The target was a bacterial transcriptional regulator of the HxlR family.

Target sequence: MNLIGTKWKPLILFHLLEGSLRSGVLQKQIIGISNKMFTQTIRELEKDGLVKRKVFPVVPPKVEYTLTERGKSLESVLRGLDAWGMQDSQL

Starting minibinder sequence: SGEEARKKAEAAVVLDRLEREPGHSEREKRFIAFVRQIINGEVNVTVDLFEFIVIAFRRGLARAEREGSRAGRLMAELLRIMIRVVQLMIRRLQ

All structures and effects on binding were computed, and are presumably reasonable estimates rather than measurements.

In trial 1, binder arginine 27 was changed to lysine and arginine 63 to glutamate. Set against the start, this variant was predicted to bind about equally well. In the binder's second helix, Lys27 still lay against target Ala83 but lost the arginine's hydrogen bond to the backbone of target Asp82. Position 63, in the third helix, had only grazed the target. A new salt bridge from binder Arg59 to target Asp88 may have compensated. The start remained the current lead.

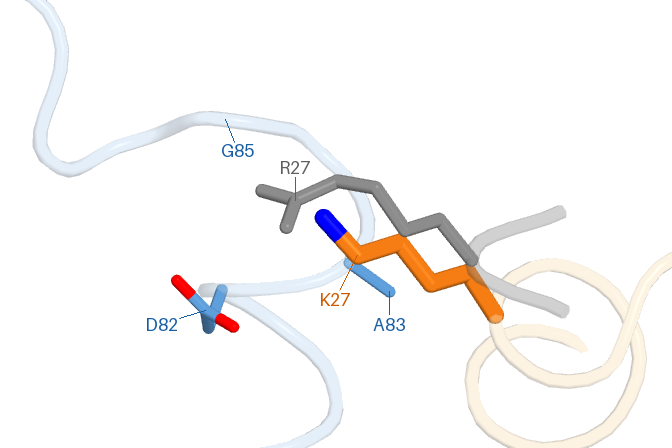
Arginine 27 to lysine beside target Asp82, Ala83 and Gly85, with the old side chain gray, the new one orange and target residues blue. Dashes in these pictures mark polar contacts in a single prediction; the discussion ignores those that don't recur across predictions.

Trial 2 changed phenylalanine 31 to lysine and valine 45 to glycine, and predicted affinity rose sharply. Lys31, in the second helix, kept the contact with target Trp84, added a backbone hydrogen bond to it and reached target Ala83. In the following loop, Gly45 largely gave up the valine's packing against target Leu74 and Val77. Binder Phe34 and Val35 now met target Trp84, suggesting that the binder had settled more snugly. Both changes entered the current lead.

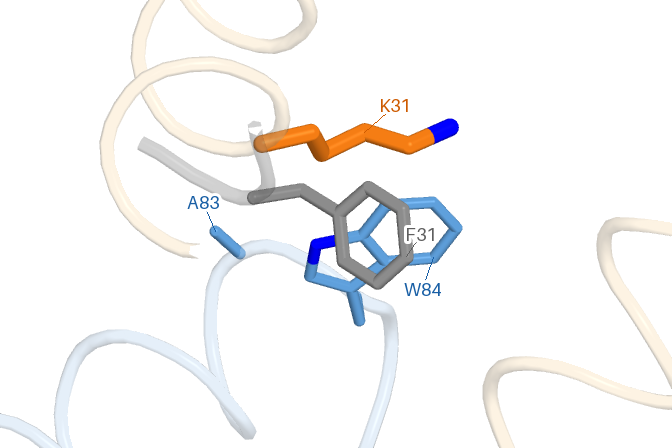
Phenylalanine 31 to lysine, with target Ala83 and Trp84.

In trial 3, changing lysine 31 to glutamine and phenylalanine 52 to isoleucine made for essentially unchanged predicted binding. Gln31 still touched target Ala83 and Trp84 and hydrogen-bonded to the former's backbone, apparently a fair substitute for lysine. In the third helix, Ile52 retained the ring's contacts with target Pro10 and Leu81, but not Thr6 and Lys7. Neither change was kept.

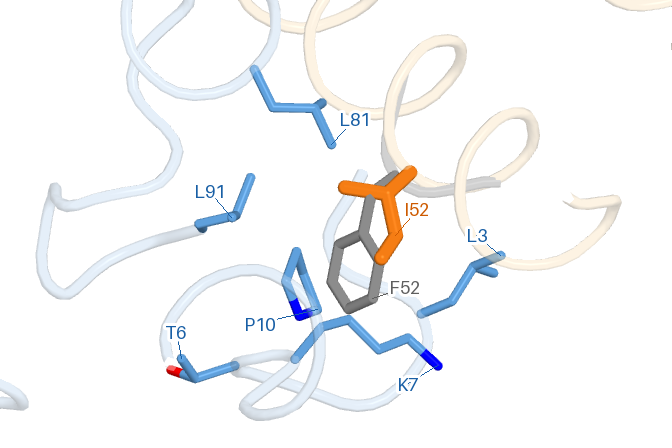
Phenylalanine 52 to isoleucine, with target Thr6, Lys7, Pro10 and Leu81.

Trial 4 combined phenylalanine 34 to tyrosine with phenylalanine 52 to isoleucine. This variant was a far weaker predicted binder than the current lead. Tyr34, in the second helix, stayed against target Gly80 and Trp84 but lost Val77, while Ile52 lost target Lys7 and Pro10. Since Ile52 had been tolerated in trial 3, the likelier cause was the tyrosine, whose hydroxyl may have suited this nonpolar patch poorly.

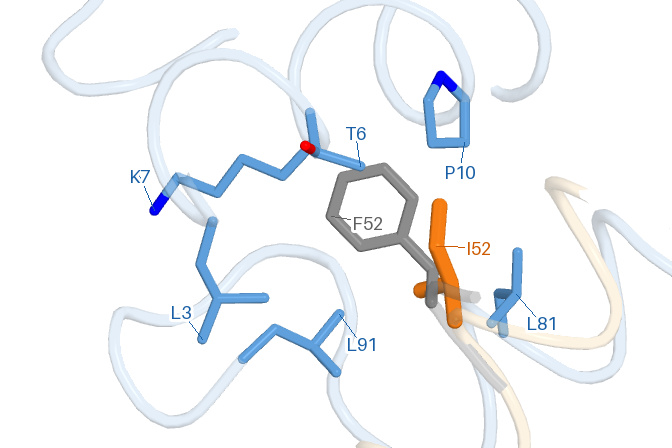
Phenylalanine 52 to isoleucine, near target Leu3, Thr6, Lys7, Pro10 and Leu81.

Trial 5 modified the binder through arginine 27 to tyrosine and isoleucine 53 to tryptophan, and its computed affinity fell steeply. In the current lead, Arg27 hydrogen-bonded to the backbone of target Ala83 and formed a salt bridge with target Asp88; tyrosine did neither. Trp53, in the third helix, touched target Val77 and Leu81 just as isoleucine had. Lost polar contacts, crowding by the large ring, or both could have been responsible.

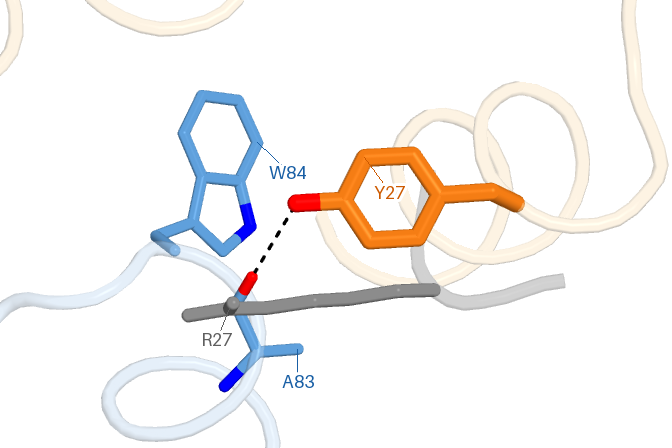
Arginine 27 to tyrosine beside target Ala83 and Trp84, with the old binder laid onto the new pose.

In trial 6, phenylalanine 52 to glutamine and isoleucine 53 to valine made for a better predicted binder. Gln52 left target Pro10 but stayed against Lys7 and Leu81, and it hydrogen-bonded to target Thr6, where the ring had offered only packing. The smaller Val53 kept target Leu81 and released Val77. In the loop, binder Asn44 gained a hydrogen bond to target Ser73, and binder Thr46 met target Leu74. Both changes were carried into the current lead, their separate contributions unresolved.

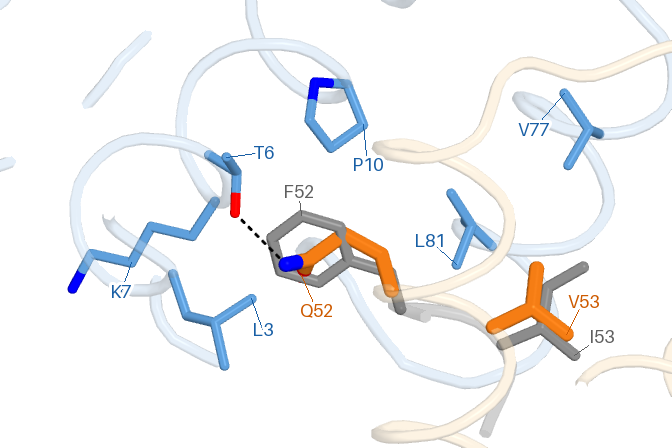
Phenylalanine 52 to glutamine and isoleucine 53 to valine, with target Thr6, Lys7, Pro10, Val77 and Leu81.

Trial 7 changed arginine 27 to asparagine and glutamate 51 to arginine. The variant was modelled as equivalent to the current lead and was not adopted. Asn27 preserved the hydrogen bond to the backbone of target Ala83 without the salt bridge to target Asp88, suggesting that the bridge was dispensable. Position 51, in the third helix, rested against target Met1 with either charge.

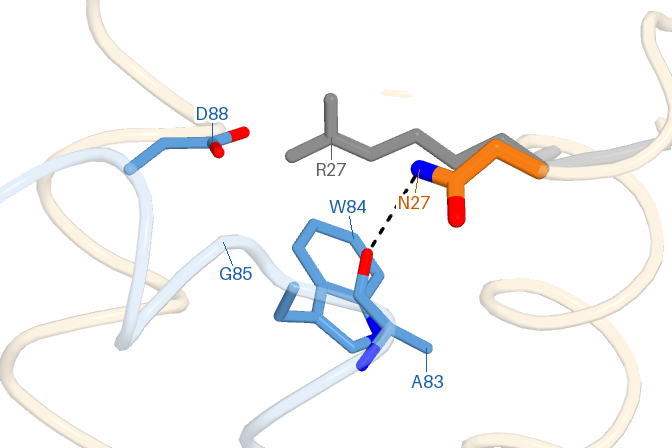
Arginine 27 to asparagine, with target Ala83, Trp84, Gly85 and Asp88.

With valine 43 to tryptophan and glutamine 52 to leucine in trial 8, predicted affinity dropped greatly. Leu52 touched target Thr6, Pro10 and Leu81, but its side chain could not hydrogen-bond to the threonine. Trp43 added bulk to the loop while meeting only target Val77, as valine had. The salt bridge from binder Asp48 to target Lys9 also disappeared, so the disturbance seemed to extend beyond the changed positions.

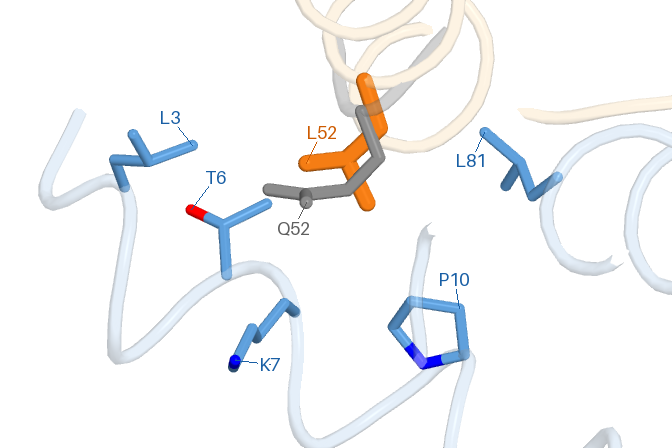
Glutamine 52 to leucine, with target Thr6, Lys7, Pro10 and Leu81.

In trial 9, leucine 49 to isoleucine and alanine 56 to methionine made for a binder of similar computed strength. Leu49, in the third helix, had spanned target Pro10, Leu74, Val77 and Leu78; isoleucine lost both leucines and picked up target Lys9. Met56 reached target Leu81, Trp84 and Met86, where alanine had merely brushed the tryptophan. Gain and loss may have cancelled, and the current lead stood.

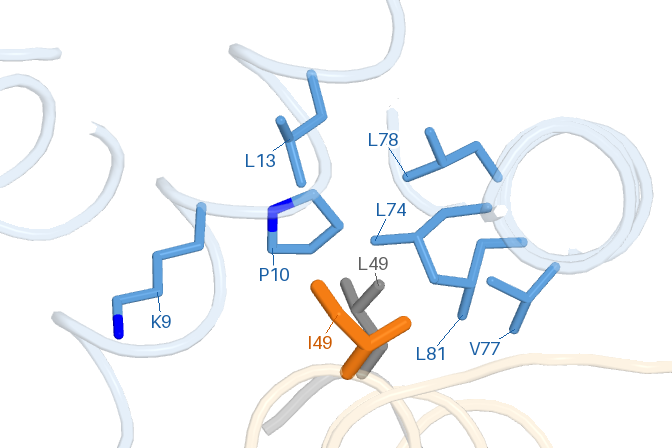
Leucine 49 to isoleucine, with target Lys9, Pro10, Leu74, Val77 and Leu78.

The variant in trial 10, valine 43 to isoleucine with alanine 62 to glutamate, was predicted to match the current lead. Ile43 kept target Val77 and added Ser76, to no evident benefit. Position 62, in the third helix, made no lasting contact with the target in either form. Neither change was retained.

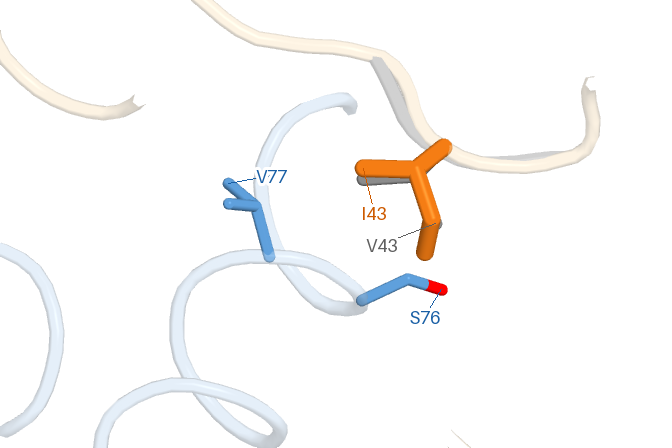
Valine 43 to isoleucine, with target Ser76 and Val77.

Trial 11 changed valine 35 to tyrosine and glycine 45 to valine, and modelled affinity fell sharply. Tyr35, in the second helix, still met target Trp84, and Val45 packed against target Val77, which glycine had only skimmed. However, binder Lys31 lost its backbone hydrogen bond to target Trp84, and binder Thr46 left target Leu74. Added bulk at either position may have unsettled the fit reached in trial 2.

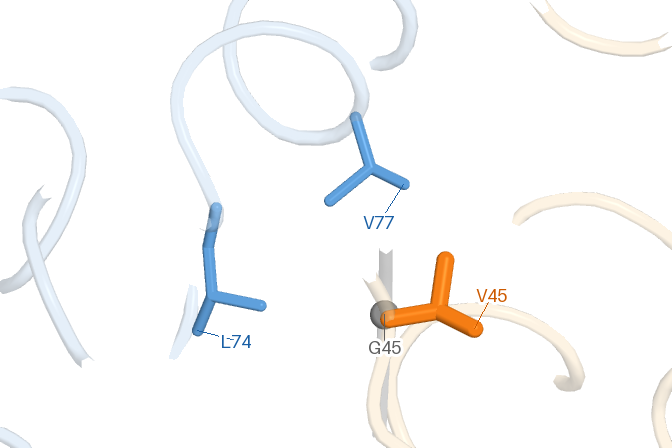
Glycine 45 to valine, with target Leu74 and Val77.

In trial 12, asparagine 44 to leucine and glutamine 52 to asparagine made little difference to predicted binding. Leu44 gave up the loop's hydrogen bond to target Ser73, which therefore seemed inessential. Asn52 lost target Lys7 but kept Leu81 and hydrogen-bonded to the backbone of target Thr6, so the shorter amide apparently did much the same job. The current lead was unchanged.

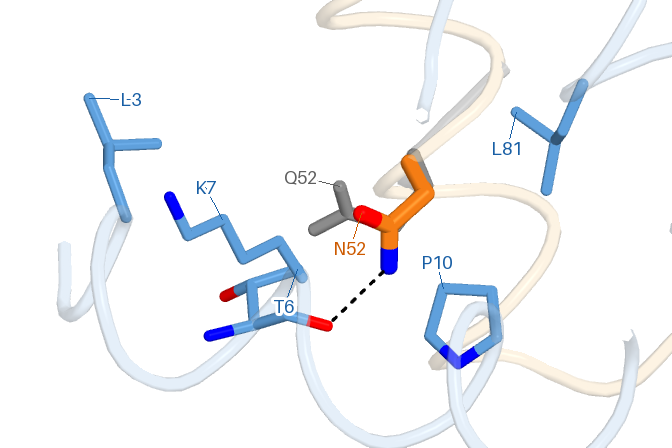
Glutamine 52 to asparagine, with target Thr6, Lys7 and Leu81.

Trial 13 paired leucine 49 to phenylalanine with phenylalanine 57 to arginine. Set against the current lead, this variant was expected to bind far more weakly. Phe49 kept the leucine's partners and added target Leu81. In the same helix, Arg57 exchanged the ring's packing against target Trp84 for a hydrogen bond to the backbone of target Leu91. Binder Arg27 and Lys31 lost their respective hydrogen bonds to target Ala83 and Trp84, although the arginine found the tryptophan's backbone instead. This suggested disruption around the tryptophan, without excluding crowding by Phe49.

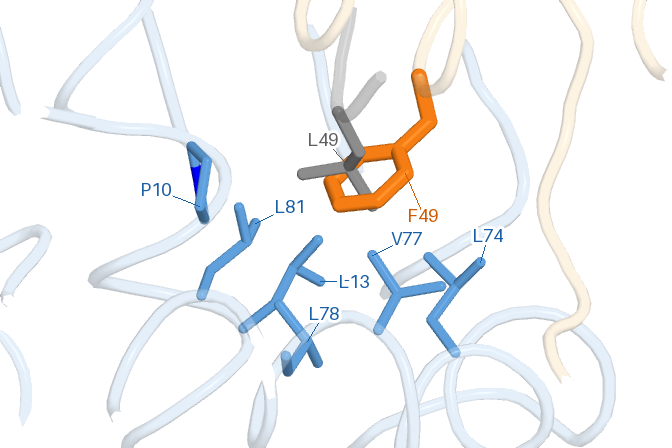
Leucine 49 to phenylalanine, with target Pro10, Leu74, Val77, Leu78 and Leu81.

Trial 14 modified the binder through valine 43 to isoleucine and alanine 56 to leucine, and its predicted affinity held steady. Ile43 again added target Ser76, while Leu56 spread across target Leu81, Trp84, Gly85 and Met86. As in trial 9, there appeared to be room for a larger side chain at position 56, but filling it brought no clear advantage. Both changes were set aside.

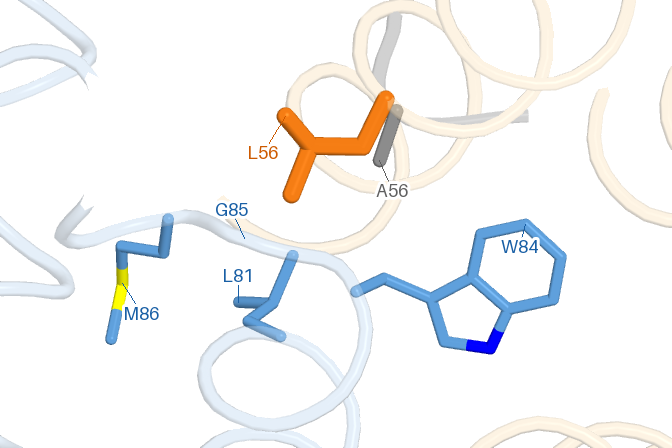
Alanine 56 to leucine, with target Leu81, Trp84, Gly85 and Met86.

In trial 15, leucine 49 to valine and valine 53 to isoleucine made for a worse predicted binder. Val49 held only target Val77, losing Pro10, Leu74 and Leu78, and was probably too short for this hydrophobic patch. Ile53 regained target Val77 alongside Leu81, but any benefit from that contact was outweighed.

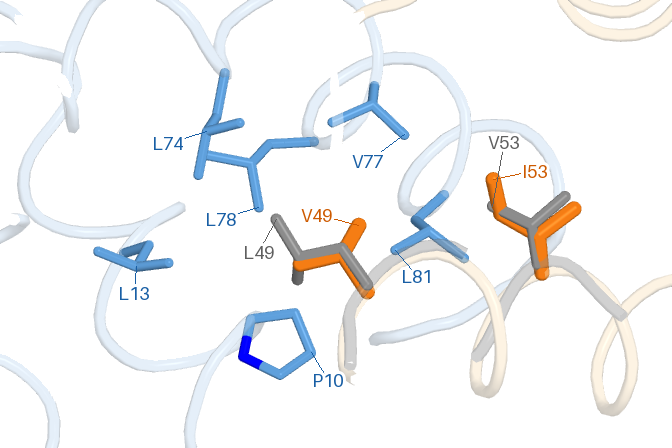
Leucine 49 to valine and valine 53 to isoleucine, with target Pro10, Leu74, Val77, Leu78 and Leu81.

Trial 16 changed binder aspartate 48 to arginine and valine 53 to leucine. The variant was computed to bind more weakly than the current lead. In the third helix, Arg48 removed a close approach of like charges with the target's own Asp48, but sacrificed the salt bridge to target Lys9 and only grazed target Leu3 and Gly5. Leu53 kept target Leu81, while binder Leu49 lost target Leu78. Either the missing bridge or the larger residue at 53 could have accounted for the decline.

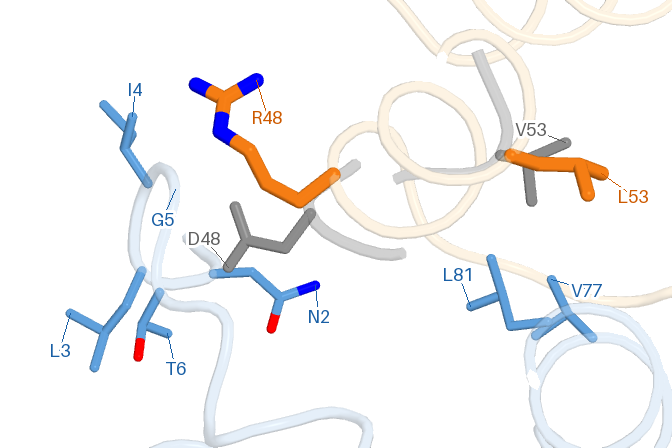
Aspartate 48 to arginine and valine 53 to leucine, with target Leu3, Gly5, Val77 and Leu81.

With histidine 24 to phenylalanine and isoleucine 32 to methionine in trial 17, expected affinity stayed level. Neither position 24, in a loop, nor position 32, in the second helix, engaged the target consistently before or after. Binder Met75 lost contact with target Trp84 at no apparent cost. The current lead was retained.

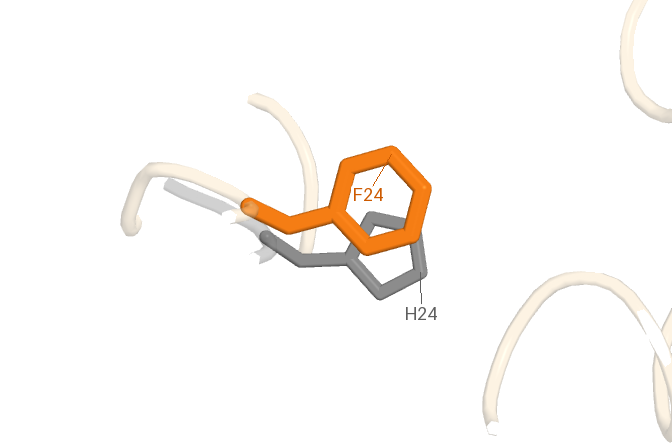
Histidine 24 to phenylalanine, with no target residue close enough to be drawn.

In trial 18, lysine 31 to arginine and glutamine 52 to alanine made for poorer predicted binding. Arg31 preserved the lysine's contacts and added a hydrogen bond to the backbone of target Ala83. Ala52 still touched target Leu81 but lost both the hydrogen bond to target Thr6 and the packing against target Lys7, making it the more plausible cause.

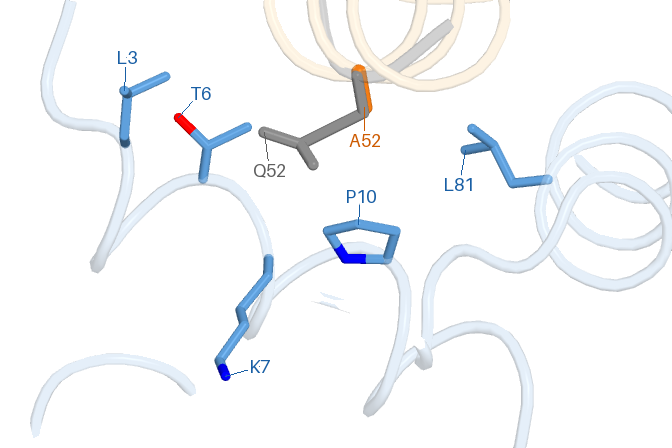
Glutamine 52 to alanine, with target Thr6, Lys7 and Leu81.

Trial 19 changed glutamine 37 to isoleucine and alanine 56 to glycine, giving a weaker predicted binder than the current lead. Before and after, position 37 in the second helix only skimmed target Ser76, and position 56 only skimmed target Trp84. Binder Thr46 left target Leu74, but that had also happened in neutral trials, so the contacts did not explain the result. Glycine may have destabilized the third helix.

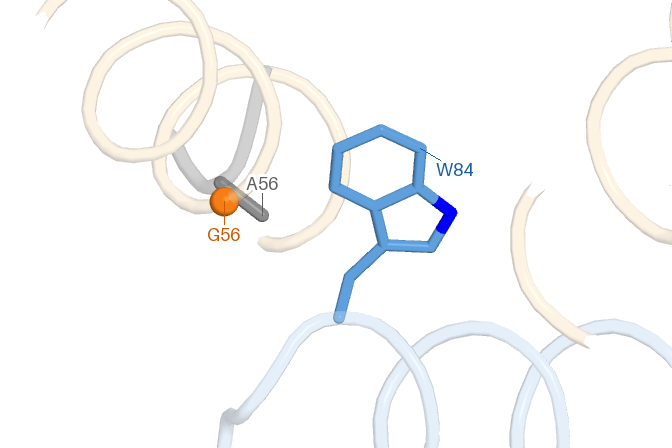
Alanine 56 to glycine, with target Trp84.

The best design overall was that of trial 6, predicted to bind far better than the start and with a confidently modelled interface. It carried phenylalanine 31 to lysine, valine 45 to glycine, phenylalanine 52 to glutamine and isoleucine 53 to valine.

Final sequence: SGEEARKKAEAAVVLDRLEREPGHSEREKRKIAFVRQIINGEVNGTVDLFEQVVIAFRRGLARAEREGSRAGRLMAELLRIMIRVVQLMIRRLQ

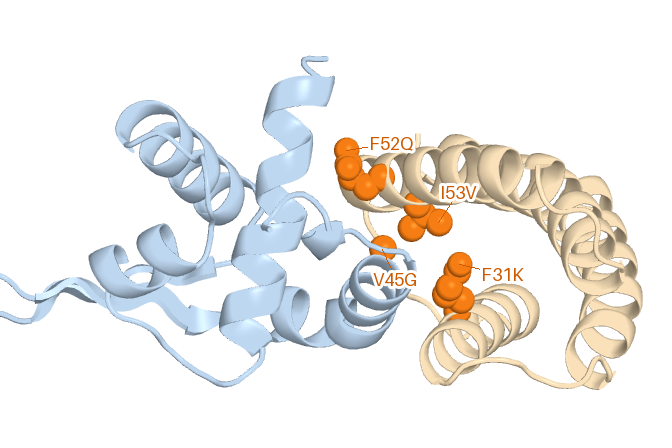
The whole final complex, with the target pale blue, the binder pale orange and the side chains that differ from the start as orange spheres.

Because changes came in pairs, the preferences of single positions remained inferences. The predictions favored a binder that surrounded target Trp84 with nonpolar side chains, notably Phe34, Val35 and Phe57, and offered hydrogen bonds nearby through arginine or asparagine at 27 and lysine or glutamine at 31. Across the hydrophobic surface of target Pro10, Leu74, Val77, Leu78 and Leu81, they favored a fit without excess bulk: leucine at binder position 49, valine at 53, valine or isoleucine at 43 and glycine at 45. Beside that surface they favored polar partners, with an amide at binder position 52 for target Thr6 and aspartate at 48 for target Lys9.

The binder residues to avoid, judging by the weaker predicted variants, were tyrosine at 27, 34 or 35, tryptophan at 43, valine at 45, arginine at 48 or 57, valine or phenylalanine at 49, leucine or alanine at 52, side chains larger than valine at 53, and glycine at 56. Extra packing at 43 and 56 brought no predicted gain, whereas the favored design combined compact hydrophobic side chains with polar groups placed to meet those of the target.